A binder for this site on bacterial 7,8-dihydroneopterin aldolase faces a mixed surface: aromatic and aliphatic side chains lie among charged ones, and covering the former without leaving the latter short of partners is the chemical problem. All structures and binding effects here are computed predictions, with no experimental measurement behind them.

Target sequence: MGVVFIRSFDKHRGNAVDRVLIEALAVETVIGVYDWERTIRQRLVMDLEMATDIRAAAADDDLTHTLDYAAISARIQTFAEESQFELVETFAERLAALLREEFSIPWLTMTVRKPGAVPEAAAVGVRIVRGSLETVSDAPA

The starting design, a 69-residue minibinder with three helices: MTALERRQAFAREIGSGNTSERVEIVKARLAAYYAAGSDDYEMMRSMENYLQLYMETEDYEAFLRRVRQ

Modelled complex:
């Protein structure tokens, strides 16, 4: 039963960490570089995956032991309402940093999509990854 | 399904909110650019792409015919 076996047992925990999801969250924000865009809110659609260990919350059915996706969603809406960025990249970068700090999220991936920017595509946008799964992987299983 | 149809389906799927008001604002702005004889074709095309996403095709085409003379 040595330490080596414990390391082998942890192998399945590479990038396969529990995630809380928010999918297809629509927000309204001022976004874009053209003059017509600077005074009109446009819809962006977002997907988030946030690393966490859901077992503690599931054991006691306790919201305080997991990420509060309702509170996170509400914070995203407020951020969008207050934002006037030109680039979707900036929107995503600033929001990711804010969420990681305010909700103590060790790792997340975020996709932000803007429909209608390219005629041949359903949407265009960015997908970013921020934080470290190493911190989550070091947490007690 | 065409590219336009895919964009329109995606827009419907994510909801519309106060889209009617925004469409009217963009229509008015685009019409003003056409009336002024603007040559900023990239910006005008971006407004056309927005309108095409949210307007019914027949209404969009009729609007463009009107503003282009």
């Amino acid at each position: 039963m040595g330490v080596v076996f414990i390391r082998s047992f942890d192998k399945h925990r590479g990038n396969a960490v529990d995630r809380v999801l928010i999918e297809a969250l629509a927000v309204e924000t001022v976004i874009g570089v053209y003059d017509w865009e600077r005074t009109i809110r446009q819809r962006l659609v977002m997907d988030l995956e946030m690393a966490t260990d859901i077992r503690a919350a599931a054991a006691d059915d306790d919201l305080t032991h997991t990420l509060d996706y309702a509170a996170i969603s509400a914070r995203i809406q407020t951020f969008a309402e207050e934002s006037q960025f030109e680039l979707v990249e900036t929107f995503a970068e600033r929001l990711a940093a804010l969420l990681r700090e305010e909700f103590s999220i060790p790792w997340l991936t975020m996709t932000v999509r803007k429909p209608g920017a390219v005629p041949e595509a359903a949407a265009v946008g960015v997908r970013i990854v921020r934080g470290s799964l190493e911190t989550v992987s070091d947490a007690p299983a | 399904m065409t590219a336009l149809e895919r964009r329109q389906a995606f827009a419907r799927e994510i909801g519309s909110g106060n889209t009617s008001e925004r469409v009217e604002i963009v229509k008015a702005r685009l019409a003003a650019y056409y009336a002024a004889g603007s040559d900023d074709y990239e910006m005008m095309r971006s407004m056309e792409n927005y309108l095409q996403l949210y307007m019914e095709t027949e209404d969009y085409e009729a609007f463009l015919r009107r503003v282009r003379q």

## Mutant 1: positions 3 and 47

The binder gets lysine in place of Ala3, which rests against target Glu120, and glutamine in place of Met47, which meets target Trp36. This mutant is predicted to bind more weakly. It has no reliable pose, and neither edit can be blamed alone.

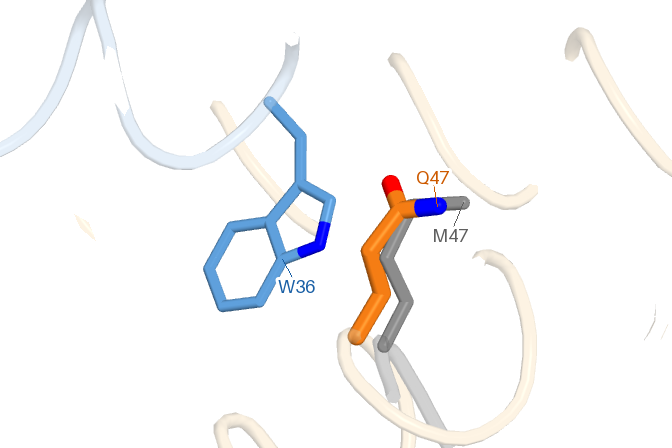
Glutamine in place of Met47 near target Trp36, with the old side chain gray, the new one orange and the target blue. Each close-up shows one of several predicted models, with close polar atoms joined by dashes; a bond that most other predictions lack is treated as absent in the text.

## Mutant 2: position 53

Lysine in place of Leu53 alters a helix 3 contact with target Pro115. The edit is predicted to impair binding. The new pose is uncertain, but a charge plausibly suits the nonpolar proline ring less well than leucine does.

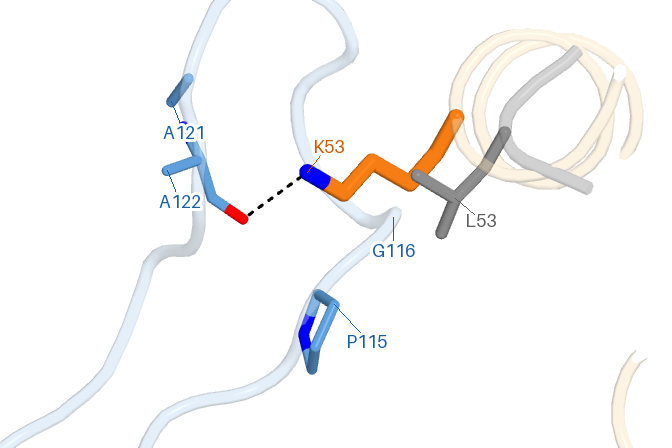
Lysine in place of Leu53, with target Pro115, Gly116, Ala121 and Ala122.

## Mutant 3: position 7

Helix 1 takes methionine in place of Arg7, which hydrogen-bonds to the target's Pro119 backbone and lies against Pro119, Ala121 and Ala122. It comes out behind in the prediction. No dependable pose emerges, though methionine's inability to donate that hydrogen bond may matter.

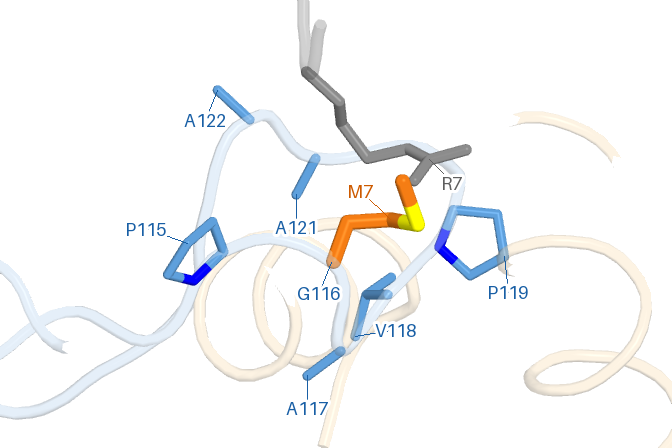
Methionine in place of Arg7, overlaid on the earlier pose near target Pro119, Ala121 and Ala122.

## Mutant 4: positions 7 and 29

Phenylalanine in place of Arg7 comes with methionine in place of Arg29, a helix 2 residue that touches target Trp36 and hydrogen-bonds to its backbone and to Thr39. Predicted binding is weaker. The binder cannot be placed reliably; lost hydrogen bonds at either position are a possible cause.

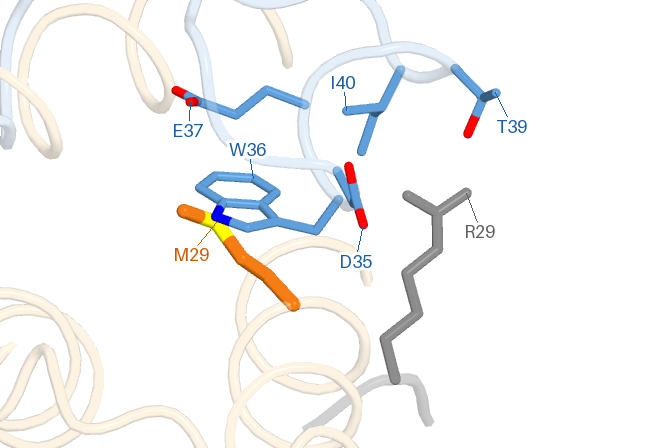
Methionine in place of Arg29, overlaid on the earlier pose near target Trp36 and Thr39.

## Mutant 5: position 42

Isoleucine in place of Glu42 changes a helix 3 residue that only grazes target Tyr34. The mutant is predicted to bind more weakly, so the start remains the best design so far. The pose is unresolved, and so faint a contact does not explain the loss.

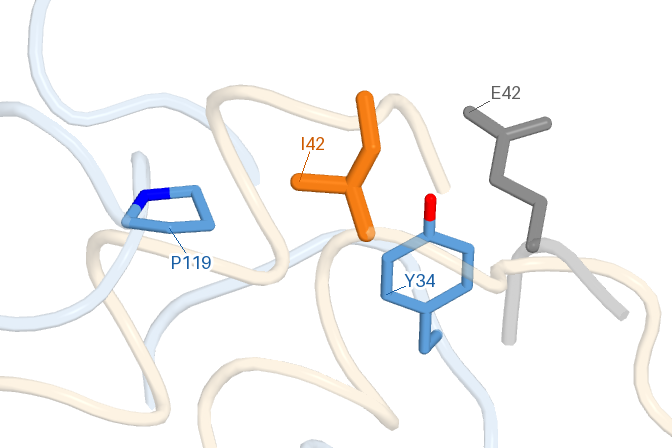
Isoleucine in place of Glu42, overlaid on the earlier pose near target Tyr34 and Pro119.

## Mutant 6: positions 21, 22 and 46

The edits are lysine in place of Glu21, glutamine in place of Arg22 and glutamate in place of Ser46. Glu21 has no lasting target contact. Arg22 forms a salt bridge with target Glu28, touches Ile40 and hydrogen-bonds to the Arg41 backbone, while binder Ser46 touches target Tyr34 and hydrogen-bonds to Trp36.

Predicted binding is about unchanged, and the edits are dropped. Gln22 keeps all but the salt bridge; Glu46 loses the hydrogen bond and approaches the like-charged target Glu37. New packing elsewhere, on target Ile40 and Trp36, may compensate.

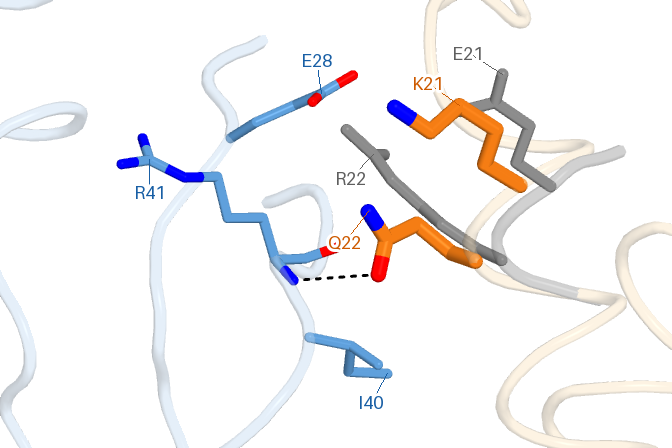
Glutamine in place of Arg22 and lysine in place of Glu21, with target Glu28, Ile40 and Arg41.

## Mutant 7: positions 3 and 22

Glycine in place of Ala3, the neighbor of target Glu120, accompanies tryptophan in place of Arg22, the partner of target Glu28. The pair comes out ahead in the prediction and is carried forward.

Gly3 hardly reaches the target. Trp22 gives up the salt bridge but lies against target Ile40 and Arg41, keeping the backbone hydrogen bond. Binder Ile25, Val26 and Tyr50 also close on Ile40, though binder Arg29 loses its bond to the Trp36 backbone. Fuller nonpolar cover of Ile40 may explain the gain, but neither edit is isolated.

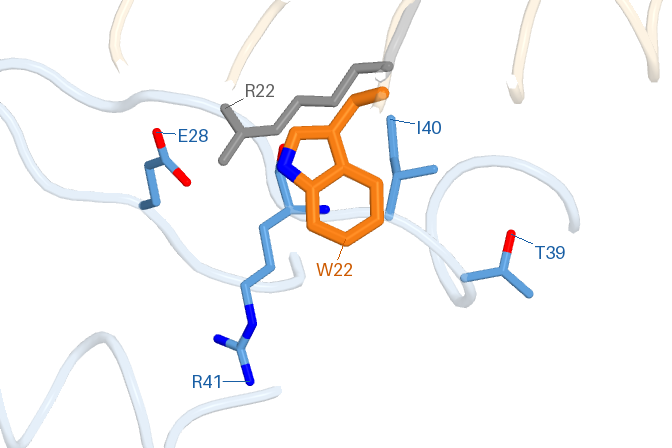
Tryptophan in place of Arg22, with target Glu28, Thr39, Ile40 and Arg41.

## Mutant 8: positions 14, 29 and 43

This mutant has glutamate in place of Ile14, a loop residue against target Val45 and Pro115; histidine in place of Arg29, against target Trp36 and Thr39; and lysine in place of Met43, on helix 3 against target Tyr34 and Asp35. It is predicted to bind more tightly and becomes the best design so far.

Lys43 forms a salt bridge with target Asp35 while lying along Tyr34 and Trp36, and binder Tyr33 gains a hydrogen bond to Asp35. His29 retains the hydrogen bond to Thr39, and Glu14 only brushes target Arg43. Supplying the aspartate with partners is a plausible benefit, although the three edits cannot be separated.

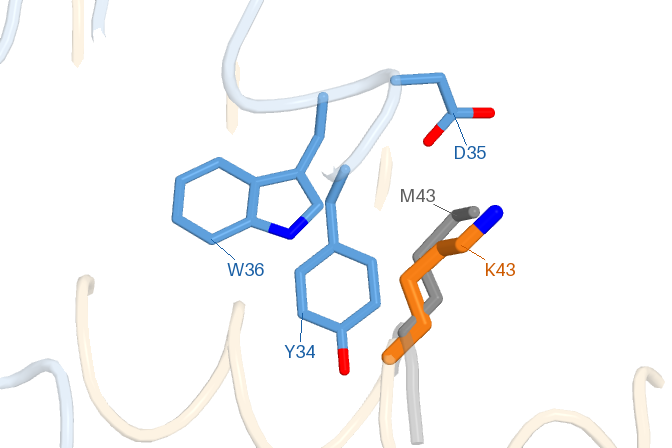
Lysine in place of Met43, with target Tyr34, Asp35 and Trp36.

## Mutant 9: positions 10 and 15

Valine in place of Phe10 shrinks a side chain covering target Val45, Arg113, Pro115 and Ala123, while serine in place of Gly15 changes a loop residue without stable contacts. The prediction is about level, and neither is kept. Val10 loses the packing and Ser15 merely grazes target Arg43, so the contacts do not explain this tolerance.

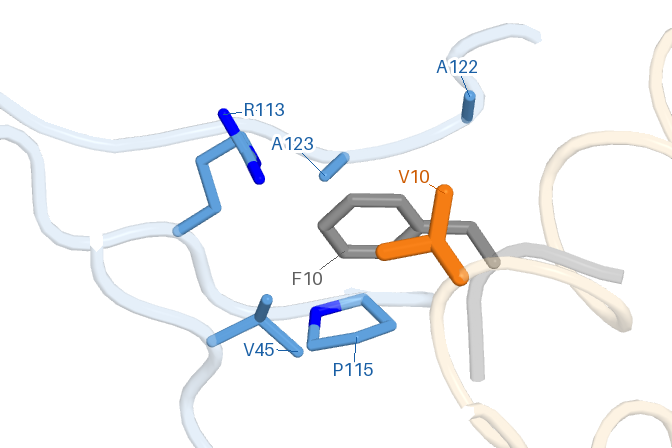
Valine in place of Phe10, with target Val45, Arg113, Pro115 and Ala123.

## Mutant 10: position 47

Alanine in place of Met47 shortens a side chain facing target Trp36. The edit is predicted to improve binding and joins the best design so far. Ala47 still touches Trp36, and binder Tyr33 now does too. The smaller residue probably lets the indole ring settle between helices 2 and 3.

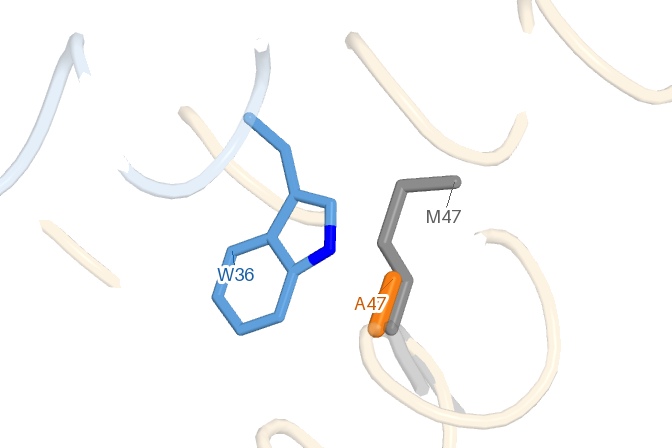
Alanine in place of Met47, beside target Trp36.

## Mutant 11: positions 15, 46 and 47

Three rings enter: tyrosine in place of Gly15, phenylalanine in place of Ser46 and tyrosine in place of Ala47. Gly15 skims target Arg43, and the other two contact target Trp36. The mutant is predicted to bind far more weakly. Without a trustworthy pose, crowding around Trp36 is only a reasonable guess.

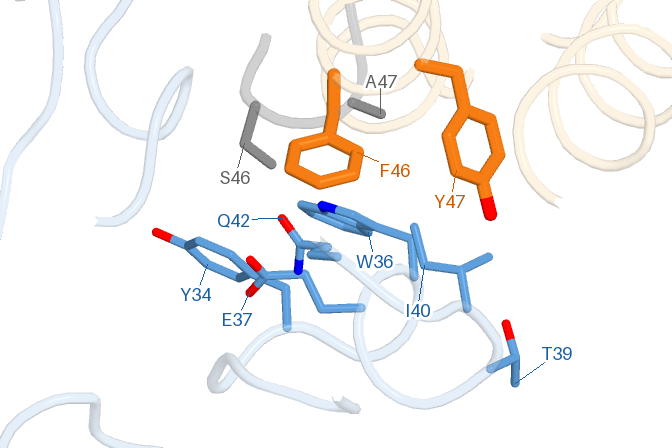
Phenylalanine in place of Ser46 and tyrosine in place of Ala47, near target Tyr34, Trp36 and Ile40.

## Mutant 12: positions 13 and 50

Aspartate in place of Glu13, which lightly touches target Ala26 and Arg43, is paired with methionine in place of Tyr50, which spans target Trp36 and Ile40. The pair comes out behind in the prediction. Asp13 gains a salt bridge with Arg43, but Met50 trades Ile40 for target Gln42, and binder Trp22 loses its packing against target Arg41. The lost packing may outweigh the new charge pair.

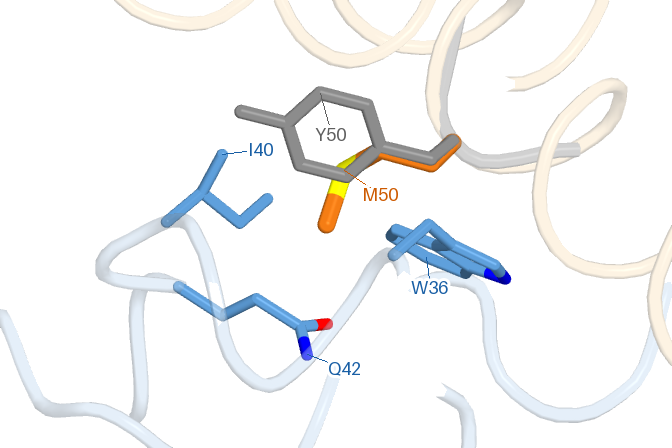
Methionine in place of Tyr50, with target Trp36, Ile40 and Gln42.

## Mutant 13: positions 6, 13 and 25

Aspartate in place of Glu13 returns, with leucine in place of Arg6, which grazes target Ala122, and leucine in place of Ile25, which meets target Ile40. Predicted binding stays about the same, and the edits are left behind. Leu6 reaches target Val45, Arg113 and Ala122, and Leu25 keeps Ile40, but binder Trp22 loses its backbone hydrogen bond to target Arg41. Gains and losses may cancel.

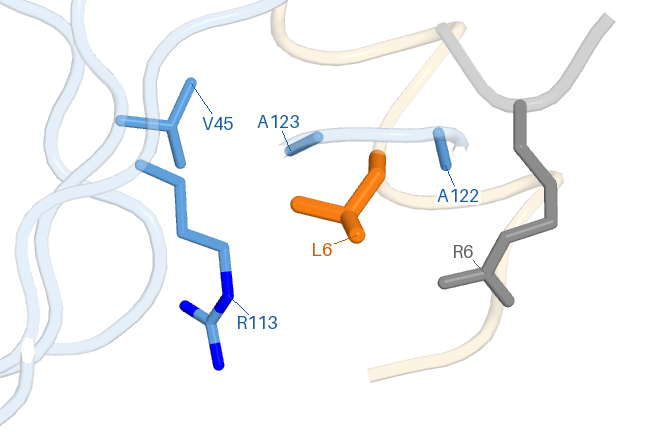
Leucine in place of Arg6, with the old binder overlaid on the new pose near target Val45, Arg113 and Ala122.

## Mutant 14: position 33

Helix 2 takes arginine in place of Tyr33, which hydrogen-bonds to target Asp35 and rests against both Asp35 and Trp36. The edit is predicted to impair binding greatly. Arg33 forms a salt bridge with Asp35, but both it and binder Lys43 lose Trp36, and binder Trp22 loses its hydrogen bond. A charge pair apparently cannot substitute for the ring's packing.

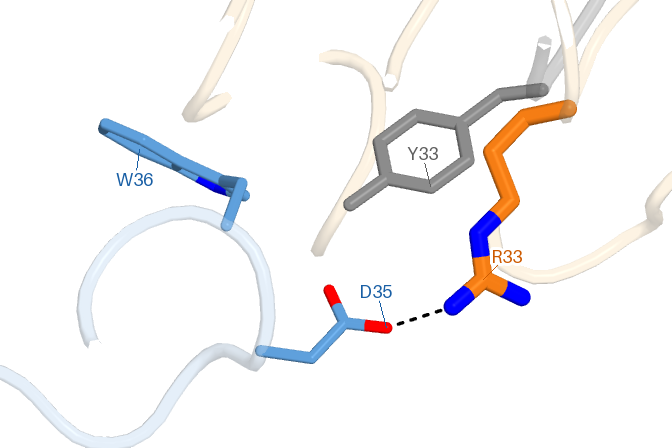
Arginine in place of Tyr33, with target Asp35 and Trp36.

## Mutant 15: position 46

Tryptophan in place of Ser46 enlarges a residue that touches target Tyr34 and Trp36 and hydrogen-bonds to the latter. The mutant is predicted to bind more weakly. Trp46 keeps only Tyr34; backbone hydrogen bonds rearrange elsewhere, and binder Leu53 leaves target Pro115. Bulk seems a likelier cause than the missing serine bond, which mutant 6 also lacks at no net cost.

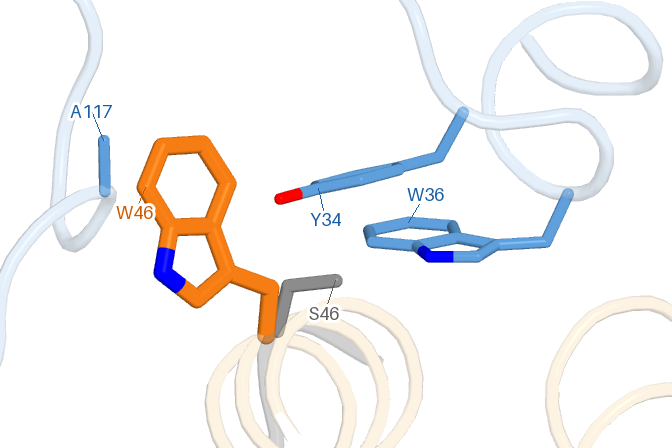
Tryptophan in place of Ser46, with target Tyr34, Trp36 and Ala117.

## Mutant 16: position 22

Glutamate in place of Trp22 removes the ring lying against target Ile40 and Arg41. It comes out about even in the prediction and is not kept. Glu22 holds only Ile40, while binder Tyr33 gains a hydrogen bond to the target's Trp36 backbone. Every residue tried here touches Ile40, which may be enough, so mutant 7's gain need not stem from tryptophan itself.

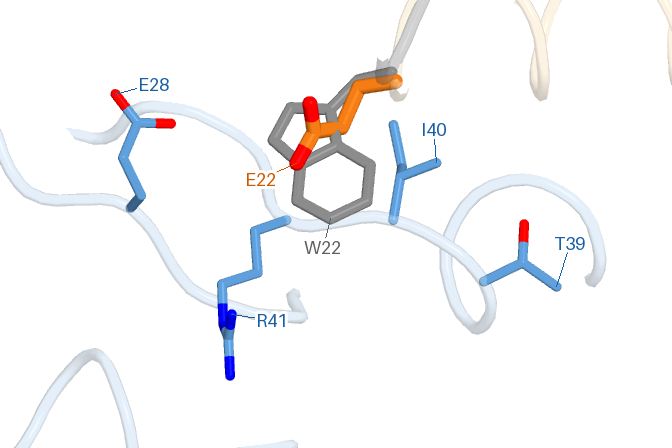
Glutamate in place of Trp22, with target Glu28, Thr39, Ile40 and Arg41.

## The best design and what the predictions favor

Mutant 10 is the best overall and is predicted to bind far more tightly than the start, with a confidently modelled interface. It carries Gly3, Glu14, Trp22, His29, Lys43 and Ala47.

Its sequence: MTGLERRQAFAREEGSGNTSEWVEIVKAHLAAYYAAGSDDYEKMRSAENYLQLYMETEDYEAFLRRVRQ

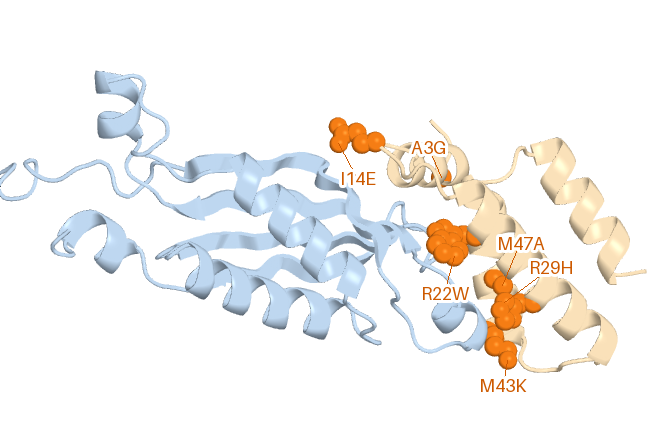
The final complex, with the target pale blue, the binder pale orange and side chains that differ from the start as orange spheres.

The predictions favor enclosing target Trp36 and Ile40 while giving Asp35 polar partners. On the binder, the clearest preferences are tyrosine at 33, for both packing and hydrogen bonding, and small side chains at 46 and 47. Lys43 and Tyr50 also appear useful, on evidence from combined edits. In the starting design, binder Arg7 and Leu53 are favored against the target stretch from Pro115 to Ala122, whereas in later designs positions 10 and 22 tolerate change.

The predictions argue against large rings at binder position 46 and possibly 47, lysine at 53, nonpolar replacements for Arg7, and above all trading the Tyr33 ring for a salt bridge.